User: What chemical problem does this site on a Streptomyces carrier domain-containing protein pose for a nanobody?

Target: MNTESVVNGNELEIAAMLEAAISADLELPDGQRVDWHMTFVELGLDSAAVVAVSGVAGERLGLEVPPEWLFDHPTIHDLARFLARKTSPEDDRV

Starting nanobody: DVQLQASGGGSVQAGGSLRLSCVASQNISTIYLMGWYRQVPGSQRERVALIYGDEIEIAGSVEGRFTISRDNAKNSIYLQMNNLKPEDSAVYYCRAIGLDLYWGQGTQVTVSS

This is the structural model for those sequences.
Amino acid sequence: MNTESVVNGNELEIAAMLEAAISADLELPDGQRVDWHMTFVELGLDSAAVVAVSGVAGERLGLEVPPEWLFDHPTIHDLARFLARKTSPEDDRV
Amino acid sequence: DVQLQASGGGSVQAGGSLRLSCVASQNISTIYLMGWYRQVPGSQRERVALIYGDEIEIAGSVEGRFTISRDNAKNSIYLQMNNLKPEDSAVYYCRAIGLDLYWGQGTQVTVSS
């Protein structure tokens, strides 16, 4: 595995990764999109699924992602925005 | 296991146009984010353009000059590059982001004045 294992600083890239992880956990058919504005509870994630998705997100981002962040930021949209800020290089105006 | 093949690079004079193509080895069109990145020696790869479903994001440095598109029937994305400038010279890479992360091999774009 010689590709970069992390997604850095971009909200759309993180949202796509989160959608893929959730789709895999829910065993959704190929091509079926996940609504980024439904809560993880509304999408049908149980406690085990929340832990699994947080684990995948942490691995892909190269940081610890506690499962409670999925409750604090309970949609793909909200969580991706939050994680993008956590992984974004600090904007440094020269 | 997804393989990405980028092509369409070459040399062009400033003000010219090029179209890059990236073909995926399997159908990843609707469940993967696809994108173009570029790199000059000694720098980090820079995001150029992303497409995911109906969502498109274009880097500010190329907004108005570059467009990204997708042809699901061909498992391909394209980068149309207009009004090219010498600072656009770089190796361009396509990427797929889904359950796994993939990079294609690069294609060189050289813009001469």
């Amino acid at each position: 595995m010689n590709t970069e294992s992390v997604v850095n600083g971009n909200e759309l890239e993180i949202a796509a990764m989160l959608e893929a992880a959730i789709s895999a956990d829910l065993e959704l058919p190929d091509g079926q999109r996940v609504d980024w504005h439904m809560t993880f509870v509304e999408l049908g994630l149980d406690s085990a699924a929340v832990v699994a998705v947080s684990g995948v997100a942490g691995e892909r981002l190269g940081l610890e992602v506690p499962p409670e962040w999925l409750f604090d930021h309970p949609t793909i949209h909200d969580l991706a925005r939050f994680l993008a800020r956590k992984t974004s290089p600090e904007d440094d105006r020269v | 296991d997804v393989q990405l093949q980028a092509s369409g690079g070459g040399s062009v004079q400033a003000g010219g146009s090029l179209r890059l193509s990236c073909v995926a080895s399997q159908n990843i069109s609707t469940i993967y984010l696809m994108g173009w990145y570029r790199q000059v020696p000694g720098s980090q790869r820079e995001r150029v353009a992303l497409i995911y479903g109906d969502e498109i994001e274009i880097a500010g440095s190329v907004e108005g000059r570059f467009t990204i598109s997708r042809d699901n029937a061909k498992n391909s994305i394209y980068l149309q590059m207009n009004n090219l400038k010498p600072e656009d010279s770089a190796v361009y890479y396509c990427r797929a982001i889904g359950l796994d992360l993939y990079w294609g091999q690069g294609t060189q774009v050289t813009v001469s004045s």

Model: The site mixes helical surface with loops, and greasy side chains with charged ones. A binder has to cover the target's L12, A16 and A20 while accommodating its acidic E13 and E19 and basic R60. All structures and binding effects here are computed, not measured. Numbering runs sequentially along each chain, without an antibody scheme. Substitutions are always in the binder, and each round is compared with the reference, the best design so far.

User: The first round combines L33N, L50I, Y52K and I97L. The original residues cover target L12, E13 and A16, and Y52 also hydrogen-bonds to target E19. What is the impact on binding?

Model: Strongly negative, most likely. No reliable pose emerges. Losing hydrophobic cover is a plausible cause, but the four effects cannot be separated.

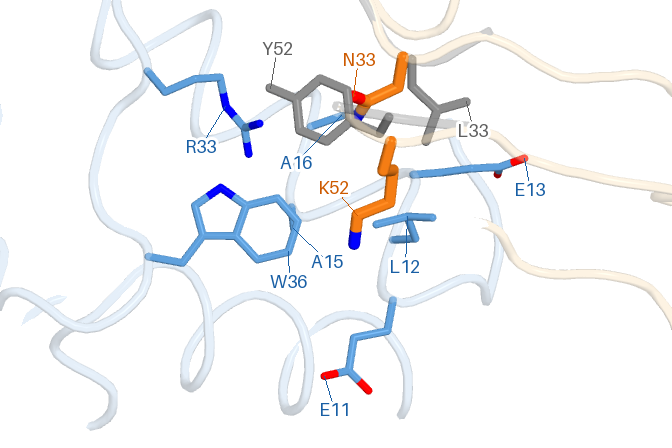
Y52K and L33N overlaid on the earlier pose near target L12, E13 and W36, with old side chains gray, new ones orange and target residues blue. In every panel, a dashed line is a polar contact in that particular model; only those that persist from model to model count as bonds in the text.

User: Next come L50M, I97K, L99W and Y102D. L50 and I97 touch target E13, L99 lies against target A20 and A24, and Y102 has no stable partner. Which direction does binding move?

Model: Sharply downward, in the prediction. The placement is too uncertain to read contacts from, though added bulk and charge may fit poorly against the helix.

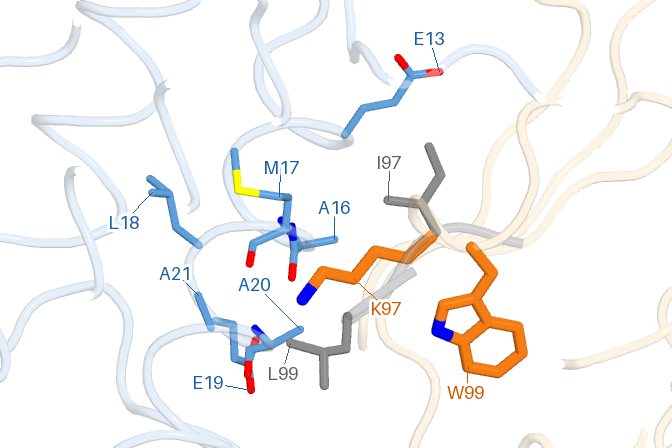
L99W and I97K overlaid on the earlier pose near target E13, M17 and A20.

User: Binder E55 rests against target L12. Is E55Y expected to keep, gain or lose binding?

Model: Likely to keep it. The tyrosine adds contact with target W36, without a clear benefit, so the starting design remains the reference.

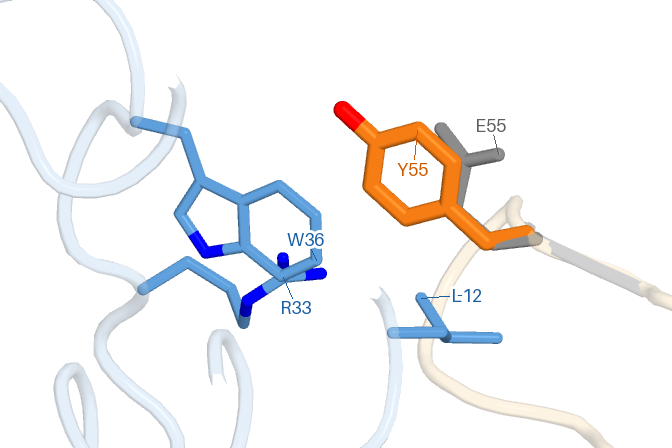
E55Y beside target L12, R33 and W36.

User: Besides covering target A20 and A24, binder L99 makes a backbone hydrogen bond to target R60. How would you describe the impact of L99V?

Model: Negative, most likely. The hydrogen bond survives, but both alanine contacts go. Valine seems too short to reach them.

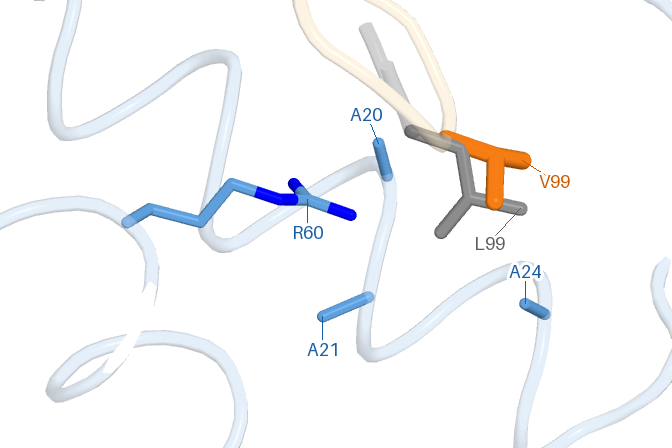
L99V beside target A20, A24 and R60.

User: Now E55Y is paired with E57Y, replacing a glutamate that hydrogen-bonds to target N10. Which way does binding go?

Model: Upward, by prediction, and this becomes the reference. The pose shifts: Y57 lies on target N8 and G9, Y55 touches target E4, V6, L12 and W36, and binder I56 bonds backbone to backbone with target E4. Binder D100 loses its salt bridge to target R60. Since E55Y alone changes little, Y57 appears to matter, alone or together with Y55.

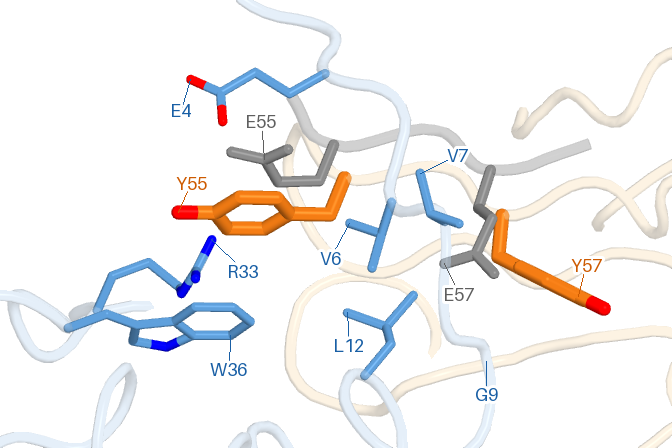
E57Y and E55Y among target E4, V6, G9, L12 and W36.

User: Take L33I, Y52F, Y57Q and G98F. L33 and Y52 cover the target helix, Y57 its N8 and G9, and G98's backbone bonds to its R60. Does binding hold?

Model: It is likely to fall steeply, and no dependable pose is found. Removing Y52's hydroxyl or crowding position 98 could each contribute.

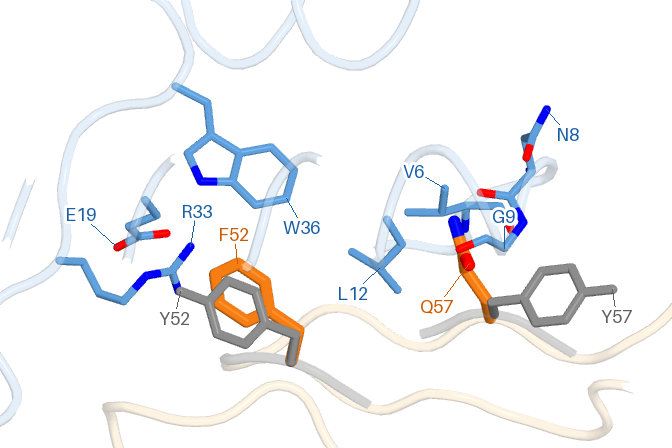
Y52F and Y57Q overlaid on the earlier pose near target G9, L12 and E19.

User: What is the effect of I31F, D54S, Y55V and G98S? I31 grazes target D30 and G31, the backbones of D54 and G98 bond to target E4 and R60, and Y55 spans target E4, V6, L12 and W36.

Model: Very negative, most likely. V55 keeps only target L12, both backbone bonds go, and binder L33, R47 and L50 stop packing against target E13. New contacts from binder F31 and Y32 apparently cannot compensate.

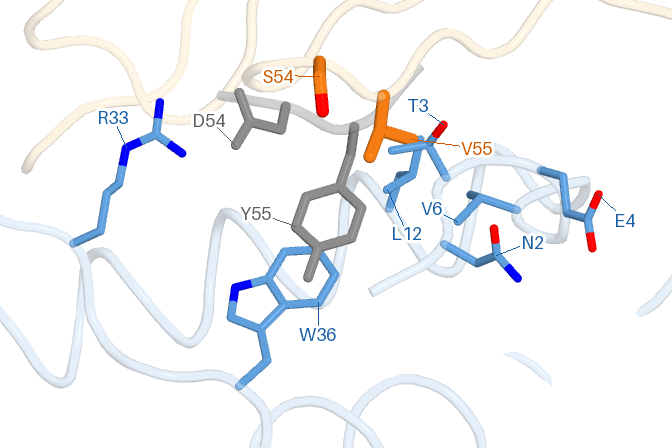
Y55V and D54S near target E4, V6, L12 and W36.

User: Then D54I, I56L, D100Y and L101F. D54 and I56 pair with target E4's backbone, D100 skims target R60, and L101 leans on it. Where does binding move?

Model: Upward, in the model, and all four enter the reference. I54 adds contact with target N2, and L56 adds a backbone bond to target V6. Y100 and F101 lie against target R60, with F101 also reaching target M17. Aromatic rings suit arginine's flat charged group, and dropping two acids may suit this acidic target, but no single substitution can be credited.

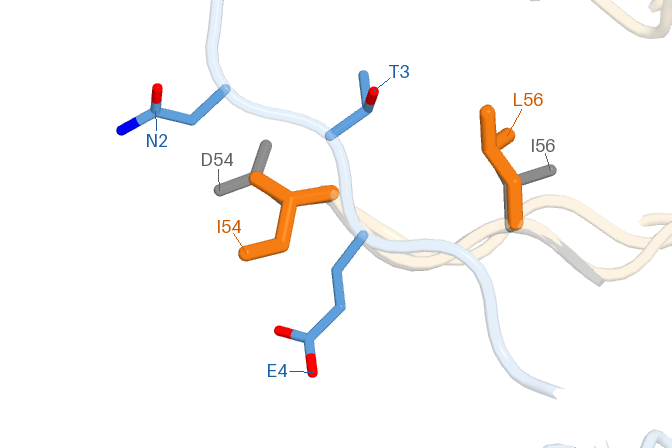
I56L and D54I alongside target N2, T3 and E4.

User: Binder I31 now touches target G31. Should I31G keep, gain or lose binding?

Model: Likely to gain, making it the new reference. The glycine only brushes target A20, so contacts do not explain this. It may let CDR1 settle more comfortably.

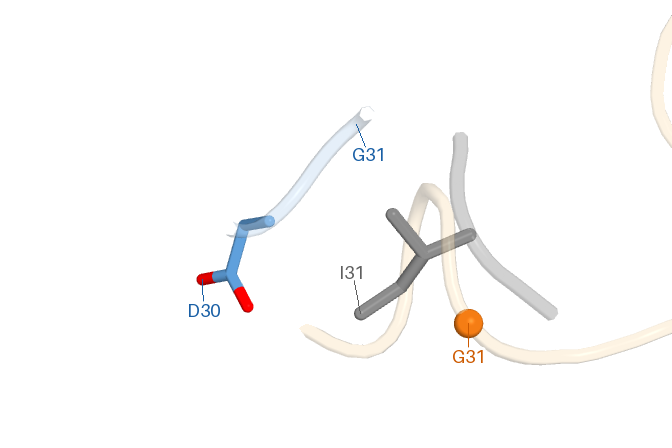
I31G near target D30 and G31.

User: Consider L50I, Y57S, Y100L and F101Y. L50 covers target G9, L12 and E13, while Y100 and F101 flank target R60. Y57 now lies along target V7 to G9 and hydrogen-bonds to target D92. What is the impact?

Model: Heavily negative, most likely. S57 and L100 scarcely reach their partners, I50 loses target E13, and framework contacts with target V94 disappear. Y101 keeps its contacts, so the two lost rings are likelier suspects.

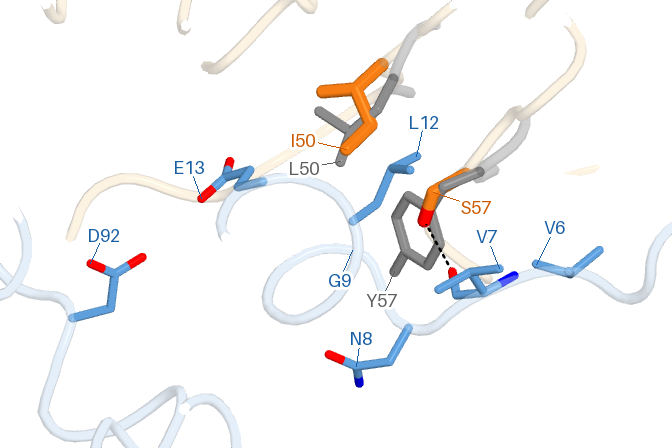
Y57S and L50I near target G9, L12, E13 and D92.

User: And I54L with Y57T? I54 holds target N2 and E4, and Y57 bridges target V7 to G9 and D92. Up or down?

Model: Down, by prediction. Both new residues make only glancing contact, and binder L56 loses its backbone bond to target E4. The pairing with the target's N-terminal segment seems to loosen.

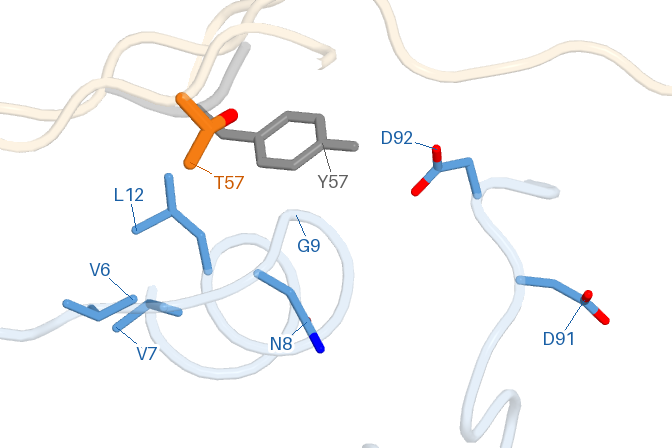
Y57T near target V7, G9, L12 and D92.

User: Y57P changes that same bridging tyrosine alone. Is binding kept, gained or lost?

Model: Much of it is likely lost. Proline finds no lasting partner, the pose shifts, and framework contacts with target D92 and V94 go. This supports an anchoring role for Y57, although proline may also distort the backbone.

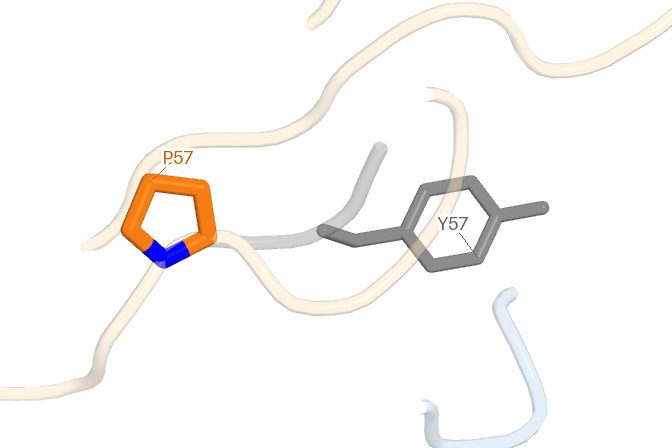
Y57P, with the old binder overlaid on the new pose and no target residue close enough to draw.

User: Binder L33 and L50 both touch target L12 and E13. How do L33M and L50I together affect binding?

Model: Very unfavorably, most likely. M33 loses target L12, while I50 keeps the same partners and binder R95 gains a salt bridge to target E13. The contacts only partly explain so large a drop; exact side-chain shape may matter here.

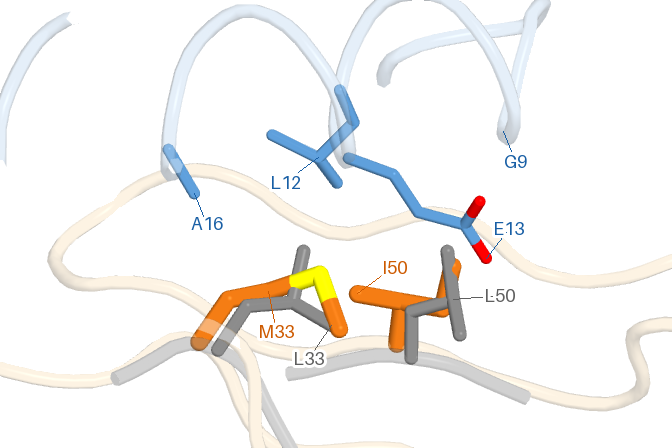
L50I and L33M against target G9, L12, E13 and A16.

User: Which direction with L33H and Y100W, replacing the leucine on target L12, E13 and A16 and the tyrosine on target R60?

Model: Far downward, in the prediction, with no trustworthy pose. A polar ring may suit leucine's spot poorly, but the larger tryptophan could also be responsible.

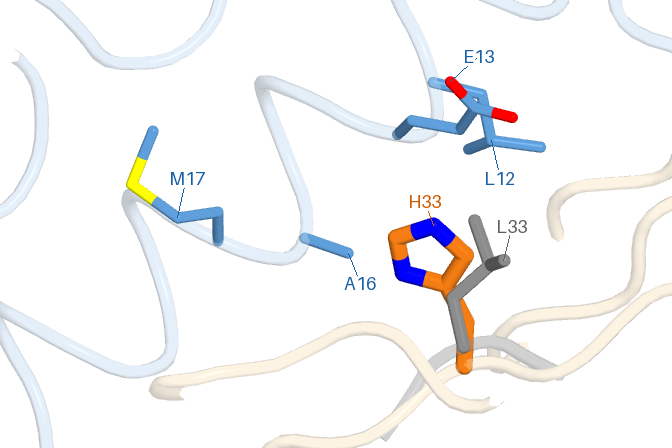
L33H overlaid on the earlier pose near target L12, E13 and A16.

User: L33E replaces that same leucine, and R95K an arginine that grazes target E13 and V94. Is the pair expected to keep, gain or lose binding?

Model: Likely to lose a great deal. E33 gives up target L12 and puts a negative charge near target E13, which probably repels it. K95 remains marginal.

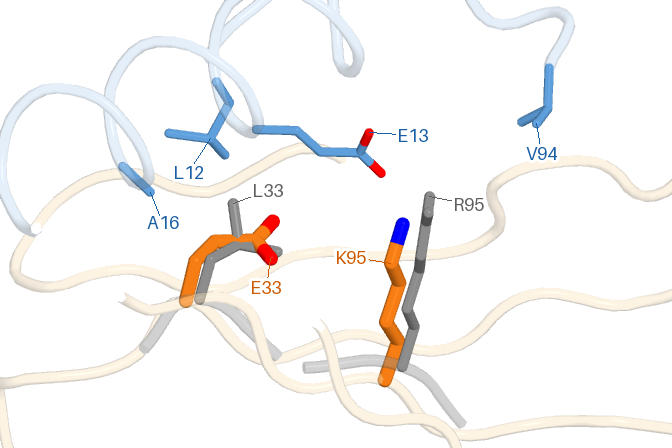
L33E and R95K near target L12, E13, A16 and V94.

User: Now I54D, Y55I, I97V and Y100R. I54 and Y55 hold the target's N-terminal segment, I97 touches its E13, and Y100 its R60. What is the impact?

Model: Negative, most likely. D54 loses contact, binder L56 loses its backbone bonds to target E4 and V6, and R100 sits near the like-charged target R60. Both the unpairing and the repulsion could contribute.

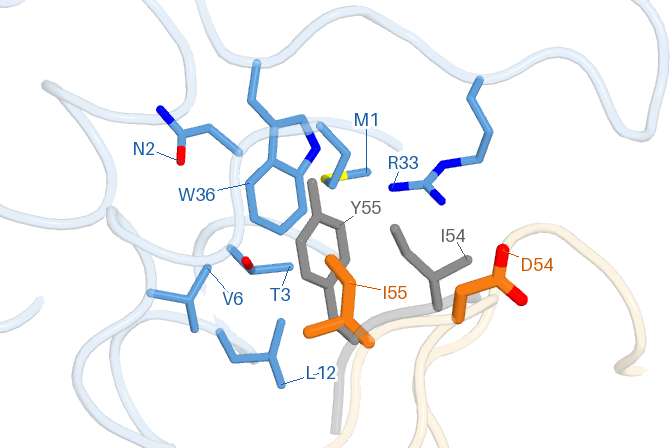
Y55I and I54D near target N2, V6, L12 and W36.

User: Binder T30 touches target G31, and L99 now covers target A20 and A21. Where do T30L and L99D take binding?

Model: Steeply downward, as modelled. L30 has no steady partner, and D99 keeps only the backbone bond to target R60. As with valine, the alanines are left uncovered, which again suggests that leucine's nonpolar reach matters.

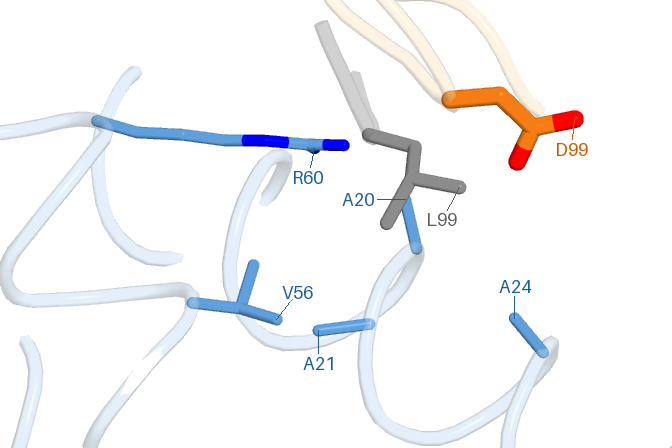
L99D beside target A20, A21 and R60.

User: Take I54V, Y57V, G98D and Y100K. I54 and Y57 lie along the target's N-terminal segment, G98 skims its A16, M17 and A20, and Y100 touches its R60. Does binding hold?

Model: It is likely to drop sharply, and no convincing pose forms. Two rings are removed and charges are introduced, so several causes are possible.

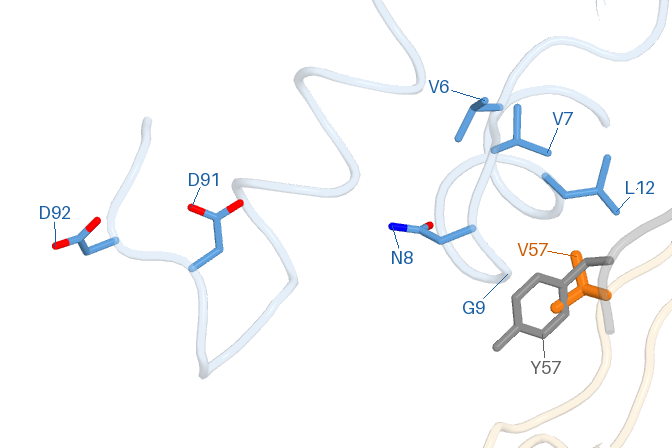
Y57V near target V7, N8, G9 and D92.

User: Binder Y55 contacts target E4, V6, L12 and W36. How would you describe the impact of Y55K?

Model: Negligible, most likely, and the reference stands. Lysine keeps the V6, L12 and W36 contacts and forms a salt bridge with target E4. Its long hydrocarbon stem seems able to stand in for the ring.

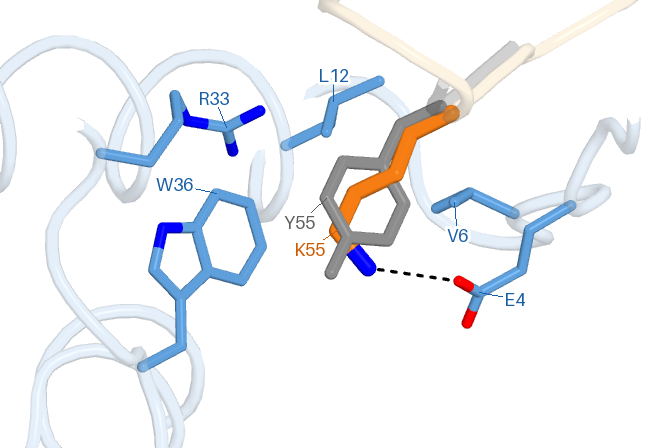
Y55K among target E4, V6, L12 and W36.

User: Which design is best overall?

Model: The one carrying I31G, D54I, E55Y, I56L, E57Y, D100Y and L101F. It has a confidently modelled interface and is predicted to bind far better than the start.

Final nanobody: DVQLQASGGGSVQAGGSLRLSCVASQNISTGYLMGWYRQVPGSQRERVALIYGIYLYIAGSVEGRFTISRDNAKNSIYLQMNNLKPEDSAVYYCRAIGLYFYWGQGTQVTVSS

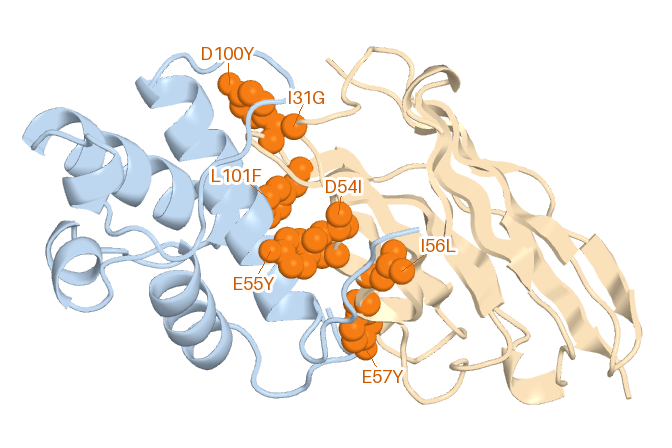
The whole final complex, with the target pale blue, the binder pale orange and side chains that differ from the start as orange spheres.

User: What does this target want from a binder?

Model: The predictions favor nonpolar cover for its helix: binder L33, L50 and Y52 around target L12, and L99 reaching target A20 and A21. Framework Y37 and R47 supply polar partners for target E13, as Y52 does for target E19.

In CDR2, they favor hydrophobic I54 and L56 pairing with the target's N-terminal backbone, and a tyrosine at 57 bridging to target D92. Position 55 accepts tyrosine or lysine. Elsewhere, they favor glycine at 31 and aromatic rings at 100 and 101 against target R60.

They disfavor proline or small residues at 57, shorter side chains at 99, an acid facing target E13 and a base facing target R60. Even conservative changes at 33 and 50 look risky, although these, like many of the others, appear only in combinations.